Substitutions at a nanobody interface with a zinc ribbon protein

The target was a TFIIB-type zinc ribbon-containing protein from Priestia, or possibly one domain of it. Its binding site consisted of a short stretch of strand and the neighbouring loops. The binder was a 125-residue nanobody, and both chains are numbered sequentially as shown, without an antibody numbering scheme.

Target sequence: MTNQQVIQQQFLDKFLDFILVKCPNCELCARVVKLDKKLSGSTHSCTCPHCGYLDVTNADSQGPLELSEAVDPFFQLPLYLETICPERRLWAYNLDHLQYIESYIEVKTCGACFDELSVEHSLPDWVIHKQKEALNEIQRLKDTVFCTFK

Starting nanobody: QVQLQESGGGLVQPGGSLRLSCAASGFLPNILIMGWFRQAPGKEREFVAASRRYSGRTNYADSVKGRFTISTDNAKNTVYLQMNSLNSGDTAVYYCAARNRGGYDVDEEERYDYWGQGTQVTVSS

Co-folded model of the target and the binder:
């Protein structure tokens, strides 16, 4: 495994225990959650609190997760936090991931900020080049999740 | 509810090709995985291939890898199975199947909620 592959996996691991997805039944916000396999018999569940959709899976496969743009790696459902910005897909696994992207943009456009966030260089360059549009869409996505909970 | 309709089966000589189609109608935004299974006379139904709607990933049974290709036309809500280099072991009724559950268990027929009627493929020597 290359140093770049190890850094990518470590970065993503912190966002994968809890993922917001579009429910396949009702398209509202559903939740992919890591489970204790010894207690539940599965490694992950997907539940929708709005319609009662439930799915479970075992993601015990070998090697790195196969990561696809704007889908969760366990059920391959579309991510709830996803939009076009303006011609590229902006997506995040959860609100913490979305906050990370926002902070990354702010650090990279600061110019004078020093940061030990070298692993965050995994984000595409377009996010910096379209920073105003990306920040606007990030705020809109945050508001969408807030309104769904209220 | 989802309805599946297969077409394209028939009689073919060894080494020949066929293309199966399966058109899905109904509540299509709920379908995550479409696939093909087959059942030869006197045998249990077995997995052939599956395609994932959103990621585009495909899976194949070892017995058909390199010979069969699954593809989709999302605008027509149709899945295809291109079958090349056919042999007598490919003689079977081919079933289209679909499910609204994700995950890694695409070869488990119990996980599929919707099934077509089947189309006969016969490879005659």
């Amino acid at each position: 495994m290359t140093n770049q592959q190890v850094i990518q996996q470590q970065f993503l691991d912190k966002f994968l225990d809890f993922i917001l997805v579009k429910c396949p039944n009702c398209e509202l916000c559903a939740r992919v959650v890591k489970l204790d396999k010894k207690l539940s018999g599965s490694t992950h569940s997907c539940t929708c609190p709005h319609c009662g959709y439930l799915d479970v899976t075992n993601a015990d496969s070998q090697g790195p997760l196969e990561l696809s743009e704007a889908v969760d790696p366990f059920f391959q459902l579309p991510l709830y936090l996803e939009t076009i910005c303006p011609e590229r897909r902006l997506w995040a696994y959860n609100l913490d991931h979305l906050q990370y992207i926002e902070s990354y943009i702010e650090v990279k456009t600061c110019g004078a900020c020093f940061d030990e966030l070298s692993v965050e260089h995994s984000l595409p360059d377009w996010v910096i080049h379209k920073q105003k549009e990306a920040l606007n869409e990030i705020q809109r996505l945050k508001d969408t999740v807030f309104c769904t909970f209220k | 509810q989802v309805q599946l309709q297969e077409s394209g089966g028939g009689l073919v000589q060894p080494g020949g090709s066929l293309r199966l189609s399966c058109a899905a109608s109904g509540f299509l935004p709920n379908i995550l995985i479409m696939g093909w299974f087959r059942q030869a006379p006197g045998k249990e139904r077995e997995f052939v291939a599956a395609s994932r709607r959103y990621s585009g990933r495909t899976n194949y049974a070892d017995s058909v890898k390199g010979r069969f290709t699954i593809s989709t036309d999302n605008a027509k809500n149709t899945v295809y199975l291109q079958m090349n280099s056919l042999n007598s072991g490919d003689t079977a009724v081919y079933y289209c199947a679909a499910r609204n559950r994700g995950g890694y268990d695409v070869d488990e027929e119990e996980r599929y909620d919707y099934w077509g009627q089947g189309t006969q493929v016969t490879v005659s020597s």

All complexes were modelled, and all binding outcomes were predicted from them rather than measured. At the start, the nanobody's CDR3 made backbone hydrogen bonds to target strand residues Y53 and D55 and placed Y104 among the adjoining loops. CDR1 rested on target P24 and L77, while CDR2 met target E66, S68, Q76 and P78. This design was the first running best, and each candidate was built on the running best and compared with it.

The first candidate carried Y54A/Y104W, and computed binding went down sharply. Binder Y54 had rested on target P78, while Y104 had touched target A59 and hydrogen bonded to the backbone of P73. The variant could not be placed reliably on the target, and the lost ring at 54 could not be separated from the enlarged ring at 104 as a cause.

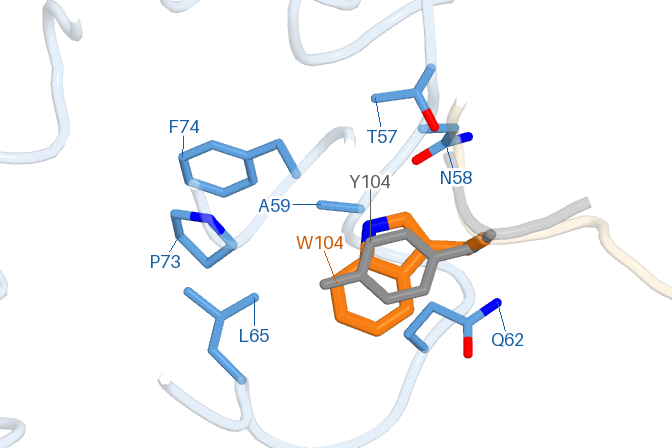
Y104W near target A59, Q62, P73 and F74, with the old side chain gray, the new one orange and target residues blue. Here and below, any dashes link polar atoms that lie close in one sampled model; some don't hold up in repeat predictions, and the text doesn't count them.

With R52N/Y104W, computed binding also fell steeply. Binder R52 had lain against target Q76 and hydrogen bonded to it. The shorter asparagine may have been unable to reach that partner, but with two substitutions and no dependable model, the cause stayed open.

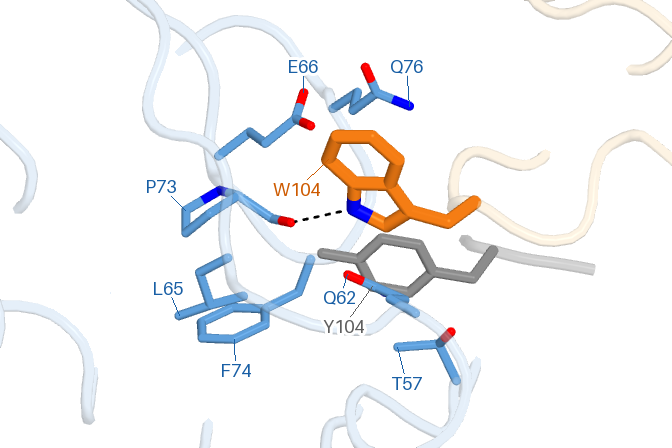
Y104W beside target Q62, E66, P73, F74 and Q76.

The next candidate was S55T/R111K, for which computed binding went up. Binder S55 had only grazed target S68, V71 and Q76, whereas threonine, with its extra methyl group, packed against V71 and Q76. At binder position 111, a salt bridge to target D55 gave way to a hydrogen bond to the backbone of V56. Binder G103 also gained a backbone hydrogen bond to target Q76. Neither substitution could be credited alone, and both entered the running best.

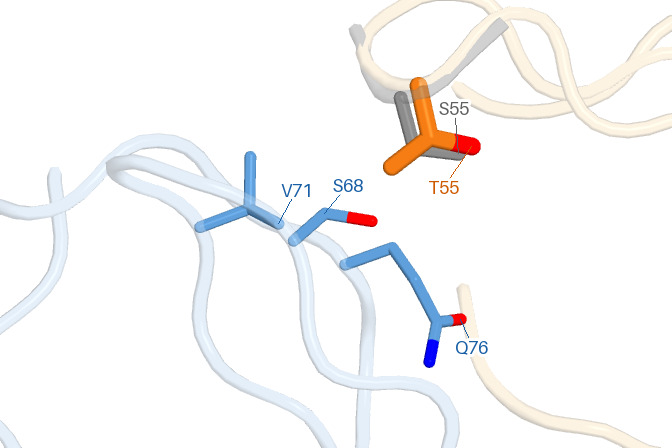
S55T with target S68, V71 and Q76.

Y104E sent computed binding far down. In the running best, the tyrosine lay among target A59, Q62, L65, E66, P73 and F74, hydrogen bonding to the backbones of E66 and P73. Glutamate gave no trustworthy complex, plausibly because it removed the ring and brought a negative charge to a partly nonpolar site beside target E66.

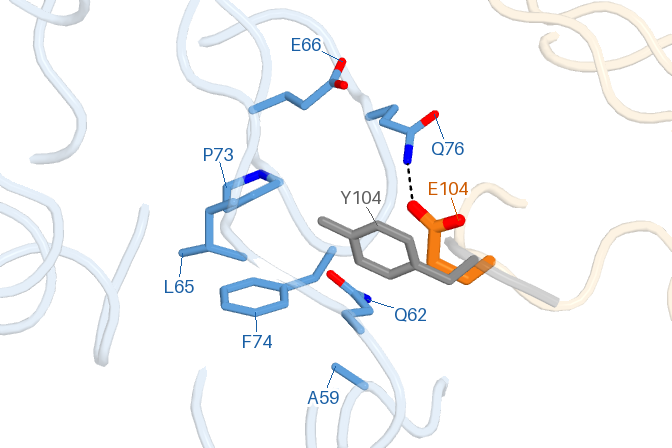
Y104E among target A59, Q62, L65, E66, P73 and F74.

For Y104W/E108L, computed binding rose. Tryptophan kept the hydrogen bond to the backbone of target P73, as its ring NH allows, and lay against Q62, G63 and Q76. Binder residue 108 had no persistent target contact before or after. In CDR2, T55 and R57 traded their packing on target Q76 and E66 for contacts with E69. The broader ring may have helped, but its effect was not isolated. Both substitutions were carried forward.

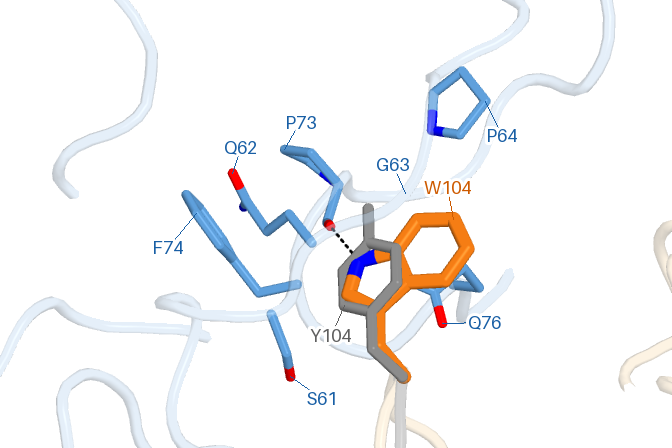
Y104W against target Q62, G63, P73 and Q76.

Computed binding dropped greatly with R101H/W104T. Binder R101 had lain against target D55, where a long, positive side chain is a natural partner for the acid. Histidine is shorter and mostly neutral, and threonine offers little of tryptophan's surface to target Q62, G63 and Q76. Either change could have mattered, and no reliable arrangement emerged.

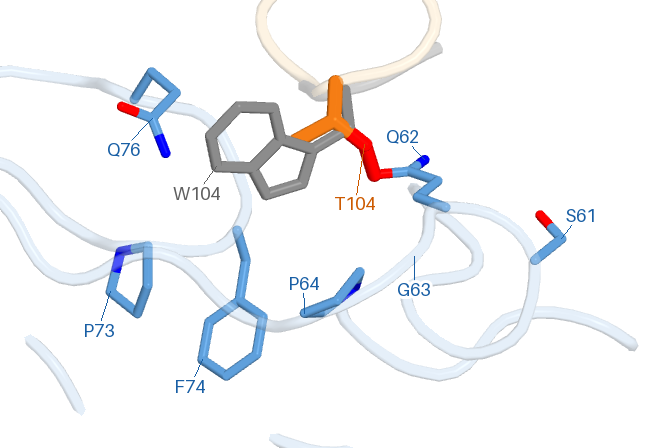
W104T near target Q62, G63, P73 and Q76.

W104N on its own lowered computed binding. Asparagine still touched target Q62, but lost G63, Q76 and the hydrogen bond to the P73 backbone. This suggested that a small polar group could not replace a ring spanning these loops.

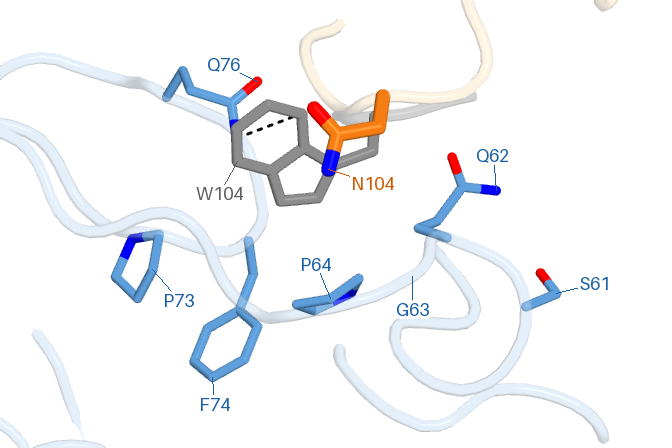
W104N with target Q62, G63, P73 and Q76.

In CDR1, L32V raised computed binding and joined the running best. Valine sat on target P24 and L77 just as leucine had, so the local contacts did not explain the gain. Elsewhere, binder T55 returned from target E69 to Q76, binder R57 formed a salt bridge with target E66, and binder W104 reached target P64. The shorter hydrophobic side chain may have let the other loops settle differently.

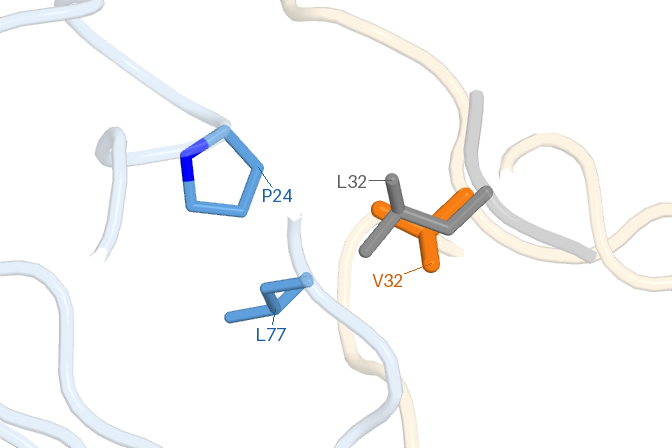
L32V beside target P24 and L77.

After G103A, computed binding went down steeply. The glycine had made a backbone-to-backbone hydrogen bond with target F75, and the alanine variant had no convincing placement. An added methyl group might have disturbed this close approach, although the contacts did not establish why.

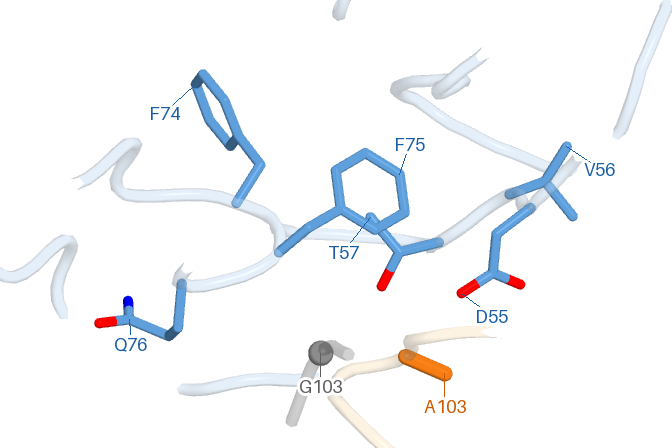
G103A near target D55, T57, F75 and Q76.

W104F left computed binding about level. Tryptophan had covered target Q62, G63, P64 and Q76, whereas phenylalanine lay against A59, Q62 and F74. The hydrogen bond to target P73 disappeared, and the residue's backbone bonded to target T57. A different aromatic ring thus seemed able to find comparable contacts. The running best kept W104.

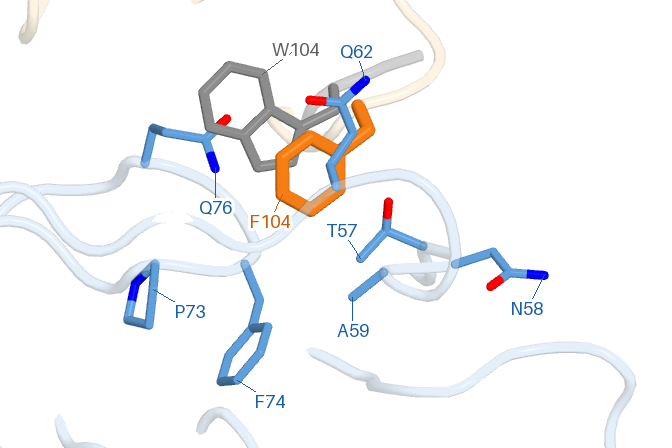
W104F among target T57, A59, Q62 and F74.

The pair Y54M/R101W produced a large fall in computed binding. Binder Y54 had covered target P78, and R101 had lain along target Y53 and D55. The candidate gave up both a ring against proline and a positive charge beside aspartate, and its model was too uncertain to show which mattered.

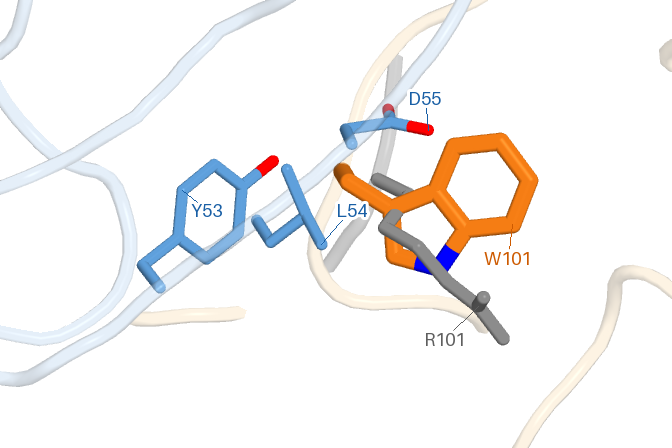
R101W laid onto the earlier design's pose, with target Y53, L54 and D55.

With T55S/W104Y, computed binding hardly moved. Serine touched target Q76 and hydrogen bonded to it, but lacked threonine's contact with V71. Tyrosine sat much as phenylalanine had, on target A59, Q62 and F74, while keeping the bond to the P73 backbone. Since both starting residues could return together at little cost, the earlier gains could not safely be assigned to T55 and W104 alone. The running best was unchanged.

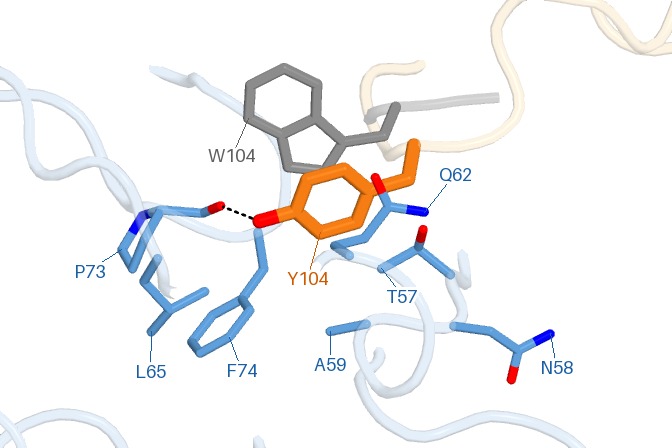
W104Y with target T57, A59, Q62, P73 and F74.

Computed binding went down with R101K/D105S. Lysine preserved the charge and the contact with target D55, but lost arginine's contact with Y53. Binder D105 had touched target N58, whereas serine found no steady partner. Positive charge at 101 was therefore not enough to sustain this candidate, though either substitution could have caused the decline.

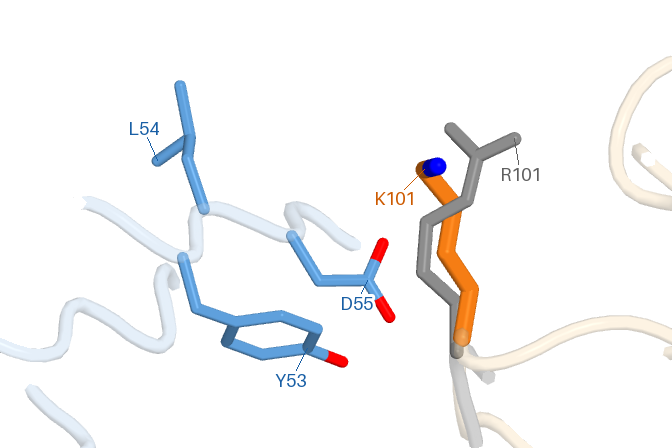
R101K beside target Y53, L54 and D55.

V32P/G102L brought computed binding down a long way. Binder V32 had rested on target P24 and L77, and the backbone of G102 had hydrogen bonded to target D55. No credible complex was obtained. Proline may have distorted CDR1, or leucine may have crowded the approach of CDR3 to the strand.

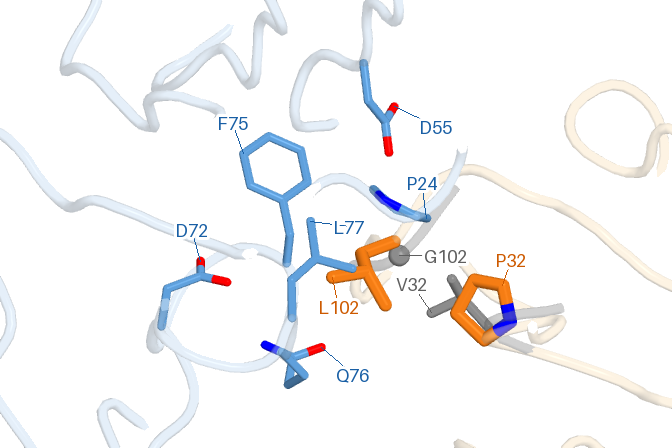
V32P and G102L laid onto the earlier design's pose, near target P24, D55, F75 and L77.

For N30F/G102V, computed binding was again far lower. Binder N30 had touched target P24, and G102 had supplied the backbone bond to target D55. Both substitutions added bulk, but without a dependable model neither could be singled out.

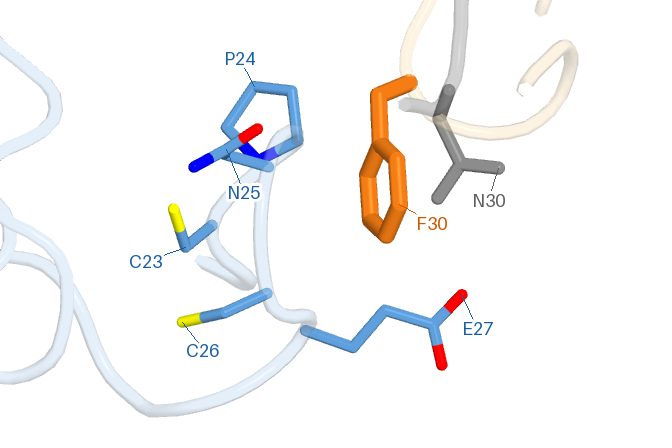
N30F laid onto the earlier design's pose, beside target P24, N25 and C26.

G102R alone cut computed binding sharply. Its new contacts could not be assigned, but this candidate isolated position 102. Together with the leucine and valine results, it suggested that the backbone bond to target D55 left little room for a sizeable side chain, whether charged or nonpolar.

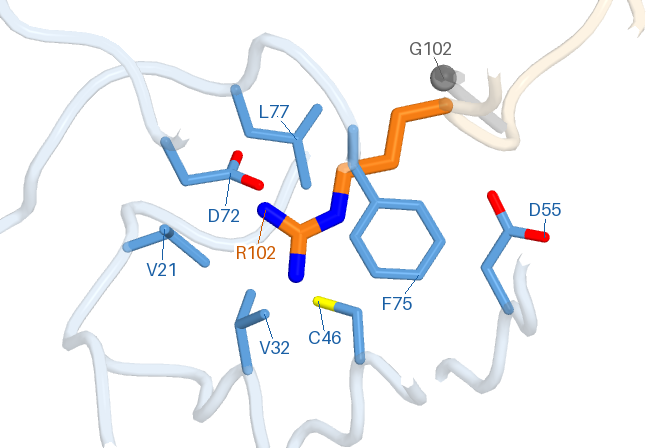
G102R laid onto the earlier design's pose, among target D55, D72, F75 and L77.

G103S left computed binding essentially where it was. The backbone bond to target F75 was lost, but serine hydrogen bonded to target D55 through both backbone and side chain, and packed against T57 and F75. Because serine is larger than alanine, size alone could not explain the G103A result. The hydroxyl may have repaid the cost of adding a side chain. Glycine stayed in the running best.

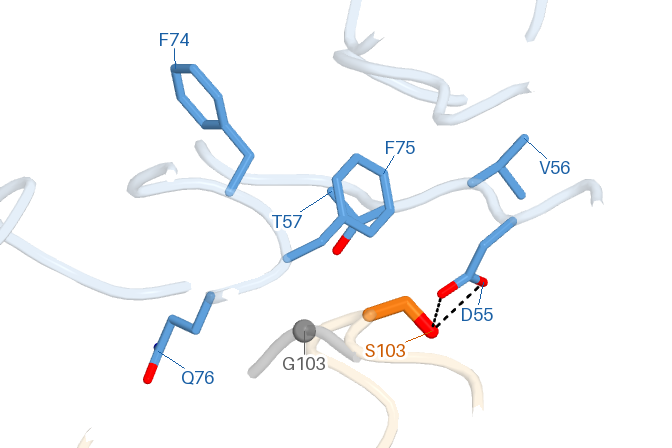
G103S with target D55, T57 and F75.

With P29W/Y54S, computed binding went down heavily. Binder P29 had only brushed target P24, while Y54 had lain on target P78, and the variant could not be positioned with confidence. Every candidate lacking Y54 fared poorly, which suggested that its ring mattered, although each also carried a second substitution.

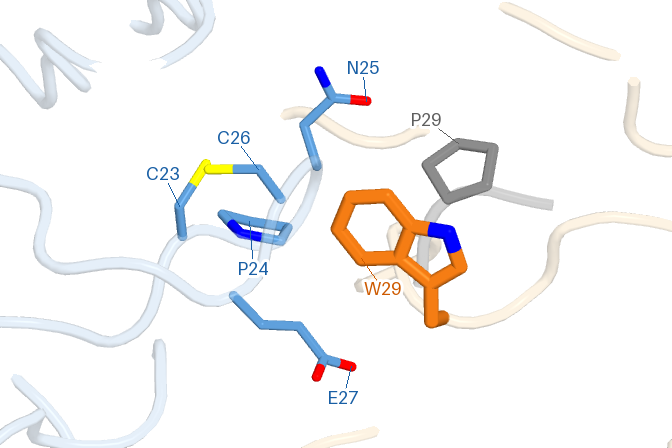
P29W laid onto the earlier design's pose, near target P24, N25 and E27.

The best design overall was therefore L32V/S55T/Y104W/E108L/R111K. Its computed binding was far above that of the starting nanobody, and its interface was predicted with moderate confidence.

Final nanobody: QVQLQESGGGLVQPGGSLRLSCAASGFLPNIVIMGWFRQAPGKEREFVAASRRYTGRTNYADSVKGRFTISTDNAKNTVYLQMNSLNSGDTAVYYCAARNRGGWDVDLEEKYDYWGQGTQVTVSS

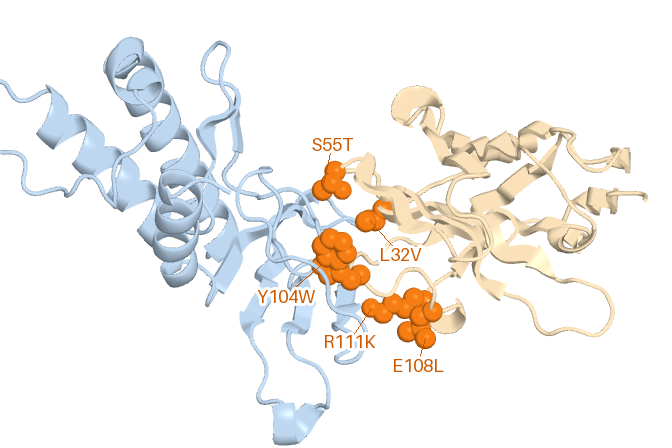
The whole final complex, with the target pale blue, the binder pale orange and the side chains that differ from the start as orange spheres.

Against this target, the predictions favored a CDR3 whose backbone lay close to the site, with binder N100, G102 and G103 hydrogen bonding to target Y53, D55 and F75, respectively. They favored glycine at 102, glycine or serine at 103, and an aromatic ring at 104, where tryptophan, phenylalanine and tyrosine all served. Positive side chains met the target's acids, with binder R101 and K111 at target D55 and binder R57 at target E66. Around this core, the preferred design had a compact hydrophobic V32 on target P24 and L77, Y54 on target P78, R52 and a small hydroxyl-bearing residue 55 at target Q76, and D105 beside target N58.

The predictions disfavored bulk at binder position 102, alanine at 103, and small polar or acidic residues at 104. They also gave reason for caution in replacing binder R52, Y54 or R101, although that evidence came only from paired substitutions.